The target is a DUF3168 domain-containing protein from an unclassified Janthinobacterium.

Target sequence: MSQTKIRAALESALASIKPGIDTAYQNIAYKPVTDKEYQAAYFLPAPPDNRSMGDGSRQERGIFQVNLMYPKGKGTAAAGARAELIQSLFRRGASFAKDDITVQIERTPEISDGREDEDRWFVPVKIRWFCNL

Starting minibinder: SELAAAMGPDYAEFRELYREVSGDPEFDEDLAIQYFQAAPEHRSPRTRRRIERFLRQIERVEARRR

Folding the sequences together gives this model.
Amino acid sequence: MSQTKIRAALESALASIKPGIDTAYQNIAYKPVTDKEYQAAYFLPAPPDNRSMGDGSRQERGIFQVNLMYPKGKGTAAAGARAELIQSLFRRGASFAKDDITVQIERTPEISDGREDEDRWFVPVKIRWFCNL
Amino acid sequence: SELAAAMGPDYAEFRELYREVSGDPEFDEDLAIQYFQAAPEHRSPRTRRRIERFLRQIERVEARRR
Repeated sequence: MSQTKIRAALESALASIKPGIDTAYQNIAYKPVTDKEYQAAYFLPAPPDNRSMGDGSRQERGIFQVNLMYPKGKGTAAAGARAELIQSLFRRGASFAKDDITVQIERTPEISDGREDEDRWFVPVKIRWFCNL
Repeated sequence: SELAAAMGPDYAEFRELYREVSGDPEFDEDLAIQYFQAAPEHRSPRTRRRIERFLRQIERVEARRR
């Protein structure tokens, strides 16, 4: 399935960033640890576009959202630096291969302003991707 | 949309909650549904309860589409 390969390409790329941090993936249990940062990754494919491409080729598109969850009250620099590492890896035009497909990054990832969410400093990062099949 | 009809006054709150919890300044209903279905298990208890309030309405509408 193309979406399985696309997810794998994006998650592997995220996991390649050094140094690593705990990552919560969809449908995998993760319990946050007090005072330890983590990121949550969400693969959000767009619905299929059945009107495009009369020749049988198609394009998959969507969002790969990374929510940075840092300890509250420790300043903004650590989460900001991580967000910039993500933005640099997933720069516009970057490509990530898996098996027979290549996922490309459509736009510079959007880093939204940080905000408090109970005990966390939350920084969302939105990565727009596409894959021509 | 059918979801907007089903939620009635709650739809505006659903849209604003999506923007708040996703950080997305825009709103696309299909993306917001996917996000709400994926996101709750890694959010604070308060945020999770806010998302889950809308999940029941979303799931009801999606059950009818199946």

All structures and binding changes here come from computation, not measurement.

Q: What does Arg43Phe do in a loop of the binder?

A: Predicted binding is much stronger, and this design becomes the incumbent. The start has no reliable bound arrangement, whereas Phe43 settles against target Met69 and Phe122. This greasy patch probably suits an aromatic ring better than a charged arginine.

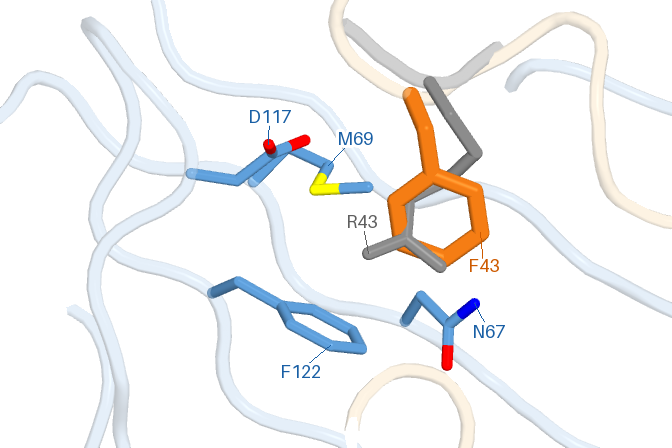
Arg43Phe near target Met69 and Phe122, with the old side chain gray, the new orange and target residues blue. The close-ups each come from a single predicted structure, whose polar contacts are dashed; a bond that most other predictions lack is treated as absent in the text.

Q: How does Ser22Thr + Gln34Leu, in helices 2 and 3, fare?

A: It is predicted to be strongly deleterious, and cannot be placed reliably. Binder Ser22 bonds through its backbone to target Gln65. Binder Gln34 touches target Leu44 and hydrogen-bonds to the target's Pro45 backbone, which leucine's side chain cannot do. Either substitution could be responsible.

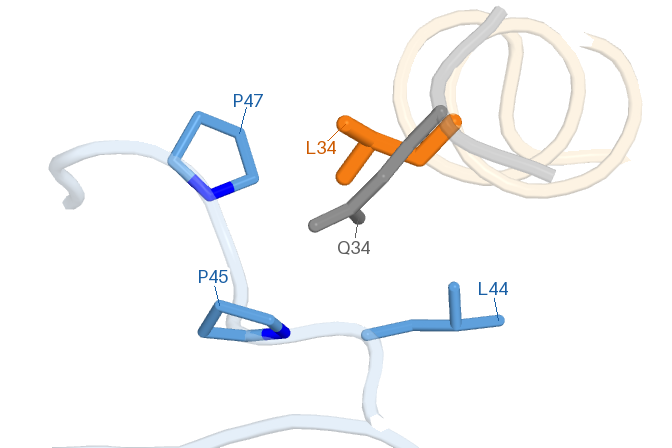
Gln34Leu beside target Leu44, Pro45 and Pro47.

Q: What about Leu31Ile + Ser44Asn + Arg46Lys, spanning helix 3, a loop and helix 4?

A: This step falls far behind in the prediction, with no dependable placement. Binder Leu31 rests on target Leu44 and Ile63, and binder Arg46 only grazes target Glu118. Binder Ser44 hydrogen-bonds to target Asp117 and Glu118, an arrangement that the larger asparagine may disturb.

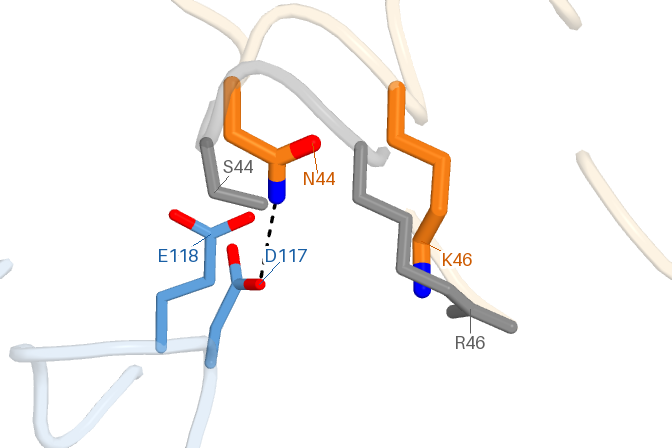
Ser44Asn + Arg46Lys near target Asp117 and Glu118.

Q: What follows from Ala39Ser + Glu41Arg in helix 3?

A: Predicted binding is stronger, and both are kept. Binder Ser39 touches target Tyr42 as alanine did, while Arg41 brushes target Asn27 where glutamate made no lasting contact. Binder Tyr35 gains packing on target Tyr42 and Leu44, and binder Ala38 on that same tyrosine, suggesting a better-seated helix.

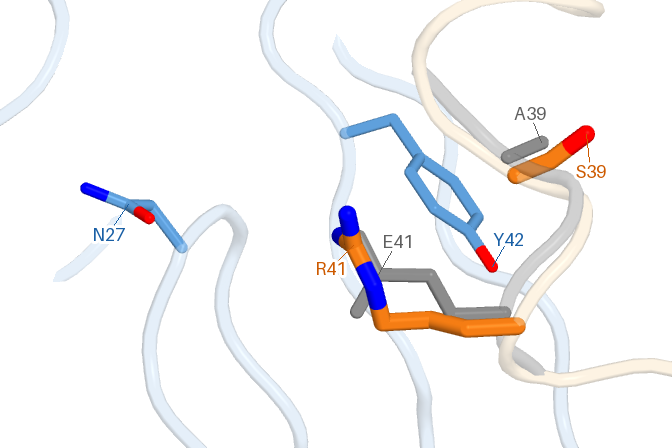
Ala39Ser + Glu41Arg with target Asn27 and Tyr42.

Q: How does Gly23Glu + Thr47Ile, in a loop and helix 4, compare?

A: Predicted binding is far weaker, and the placement becomes uncertain. Binder Gly23 bonds through its backbone to target Ser112, where a side chain may not fit. Isoleucine also lacks the hydroxyl that lets binder Thr47 bond to target Asp117.

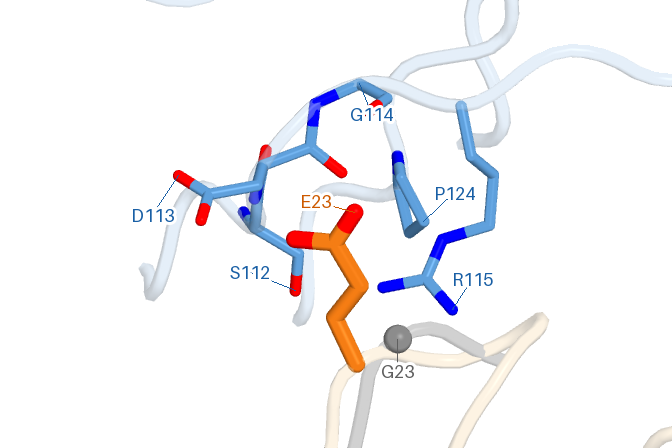
Gly23Glu laid onto the earlier design's pose, near target Ser112 and Arg115.

Q: What happens with Leu31Ala + Tyr35Phe + Pro45Glu, in helices 3 and 4?

A: The set is predicted to be highly deleterious, leaving no credible complex. Alanine offers less packing surface for target Leu44 and Ile63. Phenylalanine lacks the hydroxyl linking binder Tyr35 to target Asn67. Binder Pro45 skims target Glu118, which might repel a glutamate. All could contribute.

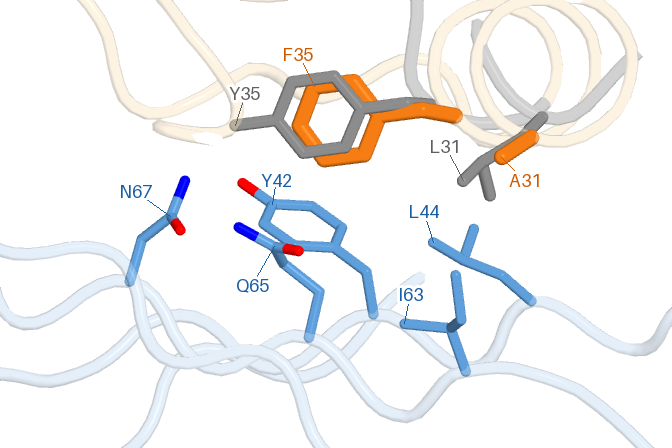
Leu31Ala + Tyr35Phe with target Tyr42, Leu44, Ile63 and Asn67.

Q: And Val21Tyr + Gly23Val + Thr47Arg, in helix 2, a loop and helix 4?

A: It comes out far behind in the prediction, without a trustworthy placement. Binder Val21 only brushes target Phe122, but Gly23 and Thr47 bond to target Ser112 and Asp117. Every replacement is bulkier, so crowding is plausible.

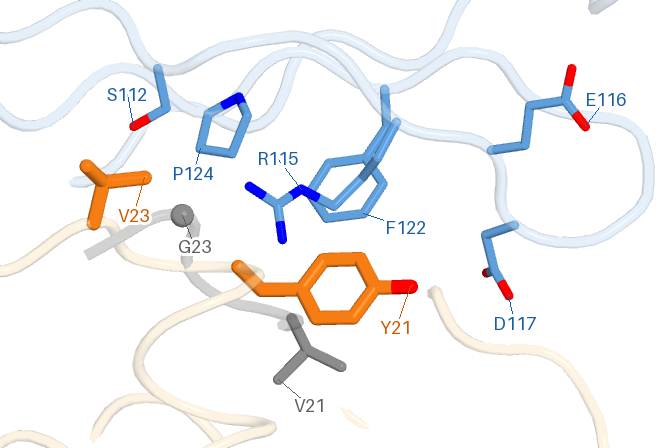
Val21Tyr + Gly23Val laid onto the earlier design's pose, near target Ser112 and Phe122.

Q: What does the loop substitution Asp24Val do alone?

A: Predicted binding weakens greatly, and no clear placement survives. Binder Asp24 forms a salt bridge with target Lys126. Valine has neither charge nor a polar side chain to offer the lysine, which likely explains the loss.

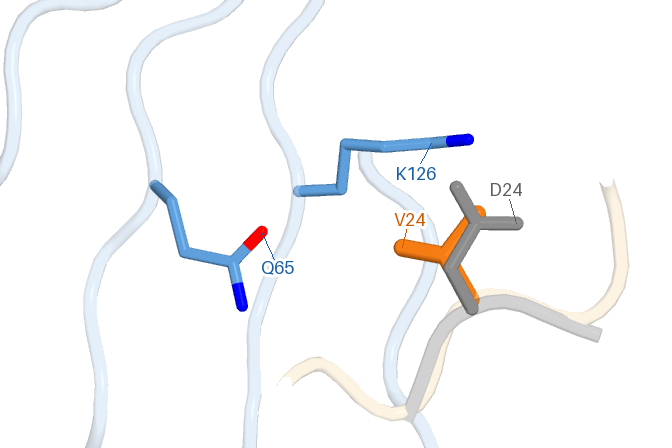
Asp24Val near target Gln65 and Lys126.

Q: How does Leu31Phe + Tyr35Leu fare in helix 3?

A: It is predicted to be deleterious. Binder Phe31 adds contact with target Ala46 and Gly62, and binder Glu20 gains a salt bridge to target Arg115 while losing its backbone bond there. But Leu35 retains only target Tyr42, giving up Leu44, Gln65 and the Asn67 hydrogen bond. Those losses may outweigh the gains.

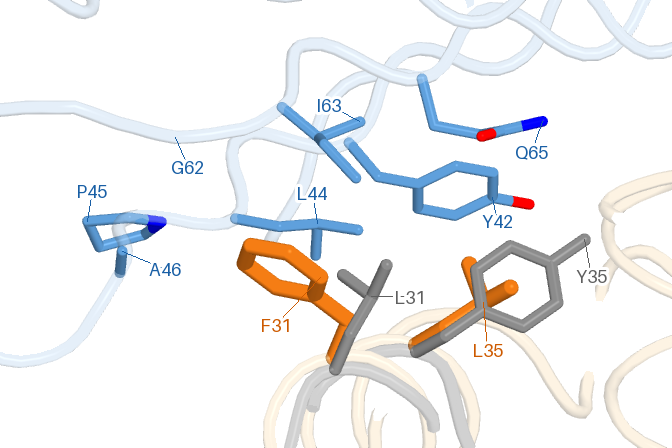
Leu31Phe + Tyr35Leu with target Tyr42, Leu44, Ala46 and Ile63.

Q: What is the effect of Gln34Ile in helix 3?

A: Predicted binding is much weaker. Binder Ile34 still touches target Leu44, but the hydrogen bond to the target's Pro45 backbone disappears. This isolated change suggests that glutamine's amide matters, and would also fit the earlier result with leucine.

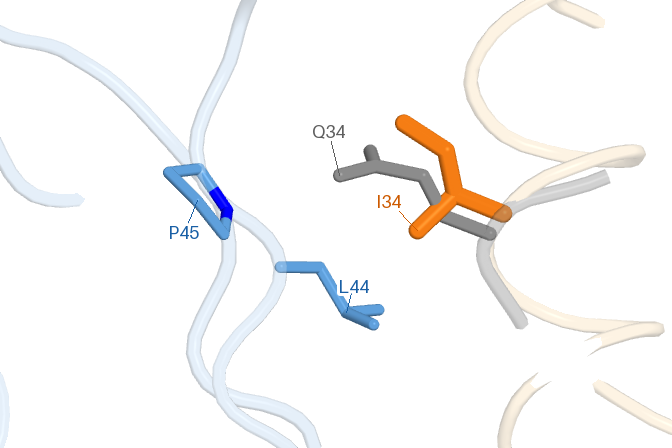
Gln34Ile beside target Leu44 and Pro45.

Q: What about Leu31Ile + Ile51Met + Glu52Leu, in helices 3 and 4?

A: This step comes out ahead in the prediction and becomes the incumbent. Binder Ile31 keeps target Leu44 but loses Ile63, while positions 51 and 52 make no lasting target contact before or after. Binder Asp24, Ala38 and Ser44 gain packing on target Lys126, Gln26 and Asp117, respectively. No single substitution can be credited, but Ile31 is evidently tolerated here, shifting suspicion for its earlier setback toward its companions.

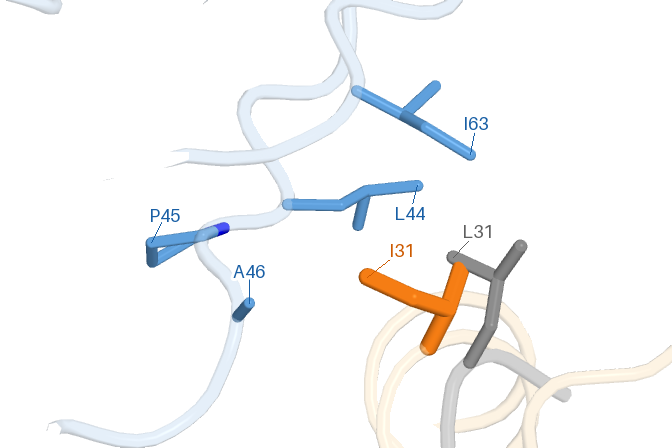
Leu31Ile near target Leu44 and Ile63.

Q: How does Ile31Gln + Gln37Arg + Gln57Leu, in the same helices, compare?

A: Predicted binding is weaker. Binder Gln31 trades target Leu44 for Ile63, while positions 37 and 57 stay off the interface. Binder Tyr35 and Ala38 lose packing on target Tyr42 and Gln26, respectively. A polar amide on this hydrophobic patch may unsettle the helix.

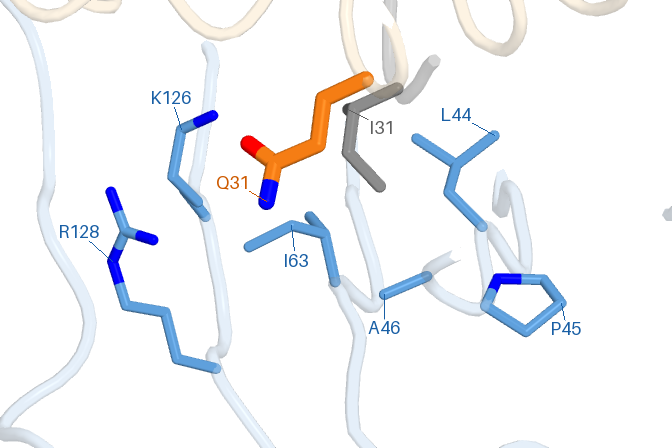
Ile31Gln near target Leu44 and Ile63.

Q: What follows from Val21Phe + Asp30Asn + Tyr35Ala, in helices 2 and 3?

A: It is predicted to be severely deleterious, with no reliable placement. Binder Val21 grazes target Phe122, and binder Asp30 rests on target Pro47. The likeliest cause, though not isolated, is removing the Tyr35 ring that covers target Tyr42, Leu44 and Gln65 and bonds to Asn67.

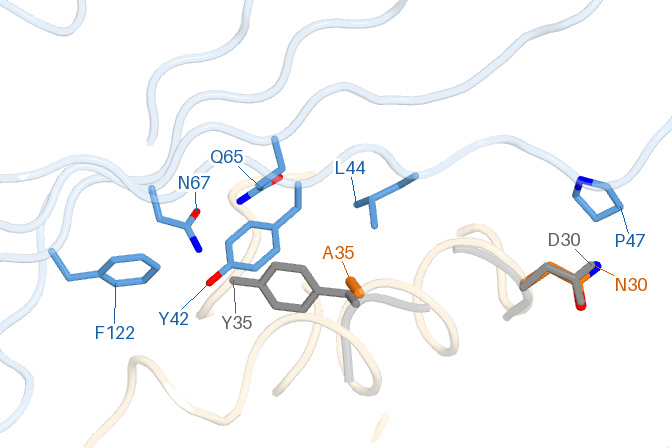
Asp30Asn + Tyr35Ala with target Tyr42, Leu44, Pro47 and Asn67.

Q: What happens with Tyr35Phe + Pro45Gly, in helices 3 and 4?

A: Predicted binding drops sharply. Binder Phe35 preserves the ring's packing but loses the bond to target Asn67. Binder Gly45 gains a backbone bond to target Glu118, while neighboring Ser44 shifts its side-chain bond from target Asp117 to Glu118 and loses packing on both. The missing hydroxyl, glycine's flexibility or both may be responsible.

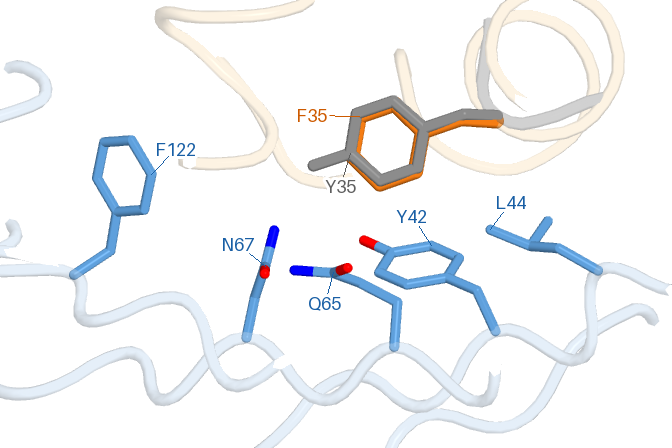
Tyr35Phe with target Tyr42, Leu44, Gln65 and Asn67.

Q: How does Phe27Leu + Pro40Ala + Gln57Met, in a loop and helices 3 and 4, fare?

A: It is predicted to be beneficial, and all are carried forward. None of these positions steadily touches the target before or after, so direct contacts do not explain the gain. Binder Ser44 loses packing on target Asp117, but binder Asp24 no longer lies close to the like-charged target Glu110, which may help. Alanine also generally suits helices better than proline.

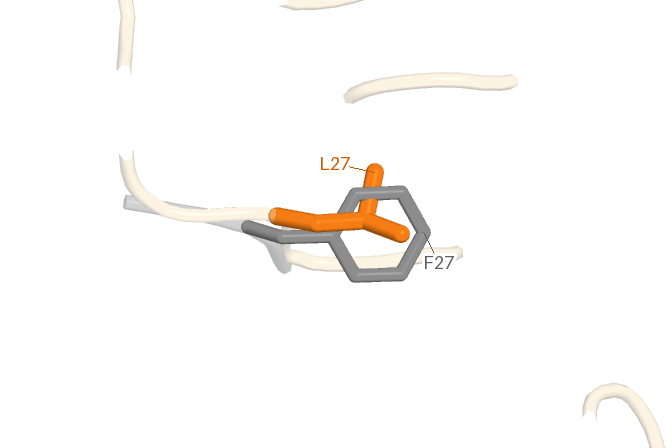
Phe27Leu, with no target residue close enough to draw.

Q: What does His42Val do in helix 3?

A: It lands far behind in the prediction. Binder His42 packs against target Ala24, Ala40 and Tyr42 and hydrogen-bonds to that tyrosine. Valine merely brushes target Tyr38, Tyr42 and Met69. The site appears to need the reach and polarity of the ring.

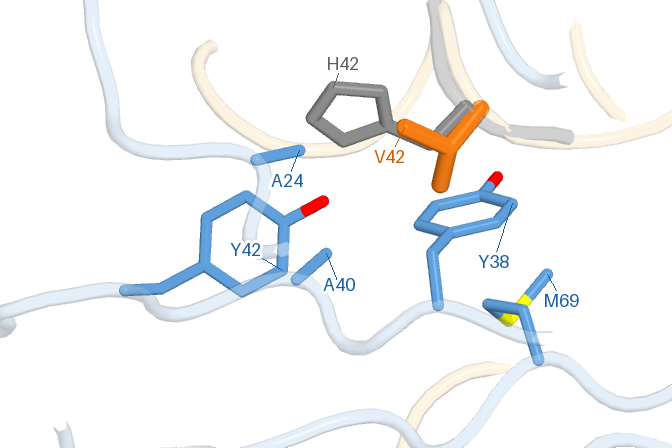
His42Val among target Ala24, Ala40, Tyr42 and Met69.

Q: And Glu26Leu + Ile31Phe + Ser44His, in two loops and helix 3?

A: Predicted binding is weaker. Binder position 26 stays off the interface, Phe31 extends to target Ala46, Gly62 and Ile63, and binder Arg46 gains a salt bridge to target Glu118. His44 keeps the backbone bond to target Asp117 but loses serine's side-chain bond. That loss, or phenylalanine's bulk, may offset the added contacts.

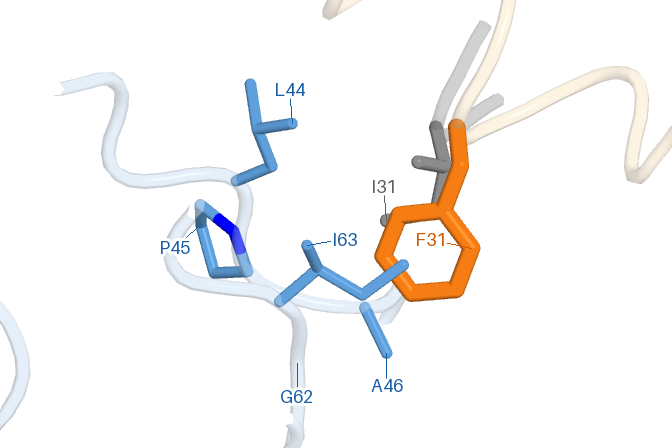
Ile31Phe with target Leu44, Ala46, Gly62 and Ile63.

Q: What about Asp24Tyr + Arg41Gln + Thr47Gly, in a loop and helices 3 and 4?

A: The combination is predicted to be deleterious. Binder Tyr24 bonds to the target backbone at Glu110, Pro124 and Lys126, but gives up the Lys126 salt bridge. Binder Gln41 loses arginine's light contact around target Asn27, and Gly47 loses the bond to target Asp117. The new bonds apparently do not compensate.

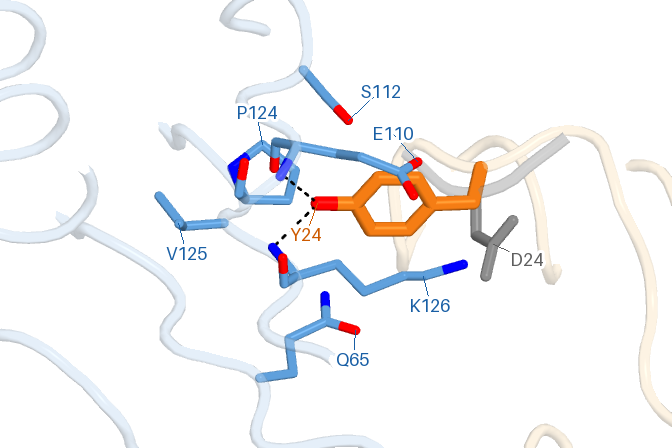
Asp24Tyr near target Glu110, Pro124 and Lys126.

The best design overall is the incumbent produced by Phe27Leu + Pro40Ala + Gln57Met, with a confidently modelled interface and much stronger predicted binding than the start: SELAAAMGPDYAEFRELYREVSGDPELDEDIAIQYFQASARHFSPRTRRRMLRFLRMIERVEARRR

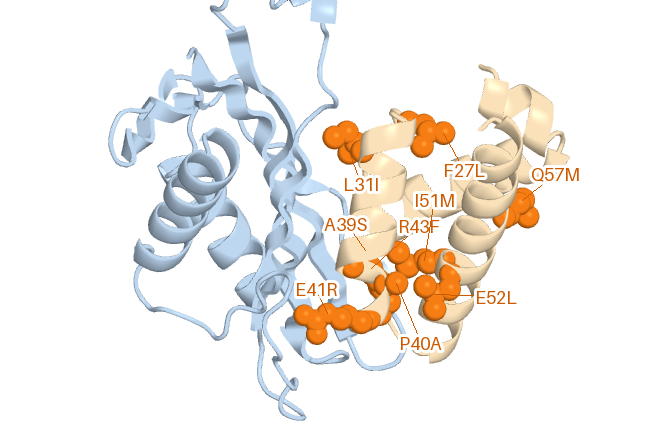
The final complex, target pale blue and binder pale orange, with side chains that differ from the start as orange spheres.

The predictions favor a binder that combines packing on the target's strands with well-placed polar groups. Single substitutions support Phe43 near target Phe122, His42 against target Tyr42, Gln34 bonding to the target's Pro45 backbone, and Asp24 paired with target Lys126. Combined substitutions point, less firmly, to Tyr35 reaching target Asn67, isoleucine or leucine at binder position 31 on target Leu44, glycine at 23 beside target Ser112, and the small hydroxyl side chains of Ser44 and Thr47 at target Asp117. The predictions disfavor replacing these polar anchors with purely hydrophobic side chains, shrinking the rings, or adding bulk merely to touch more of the target.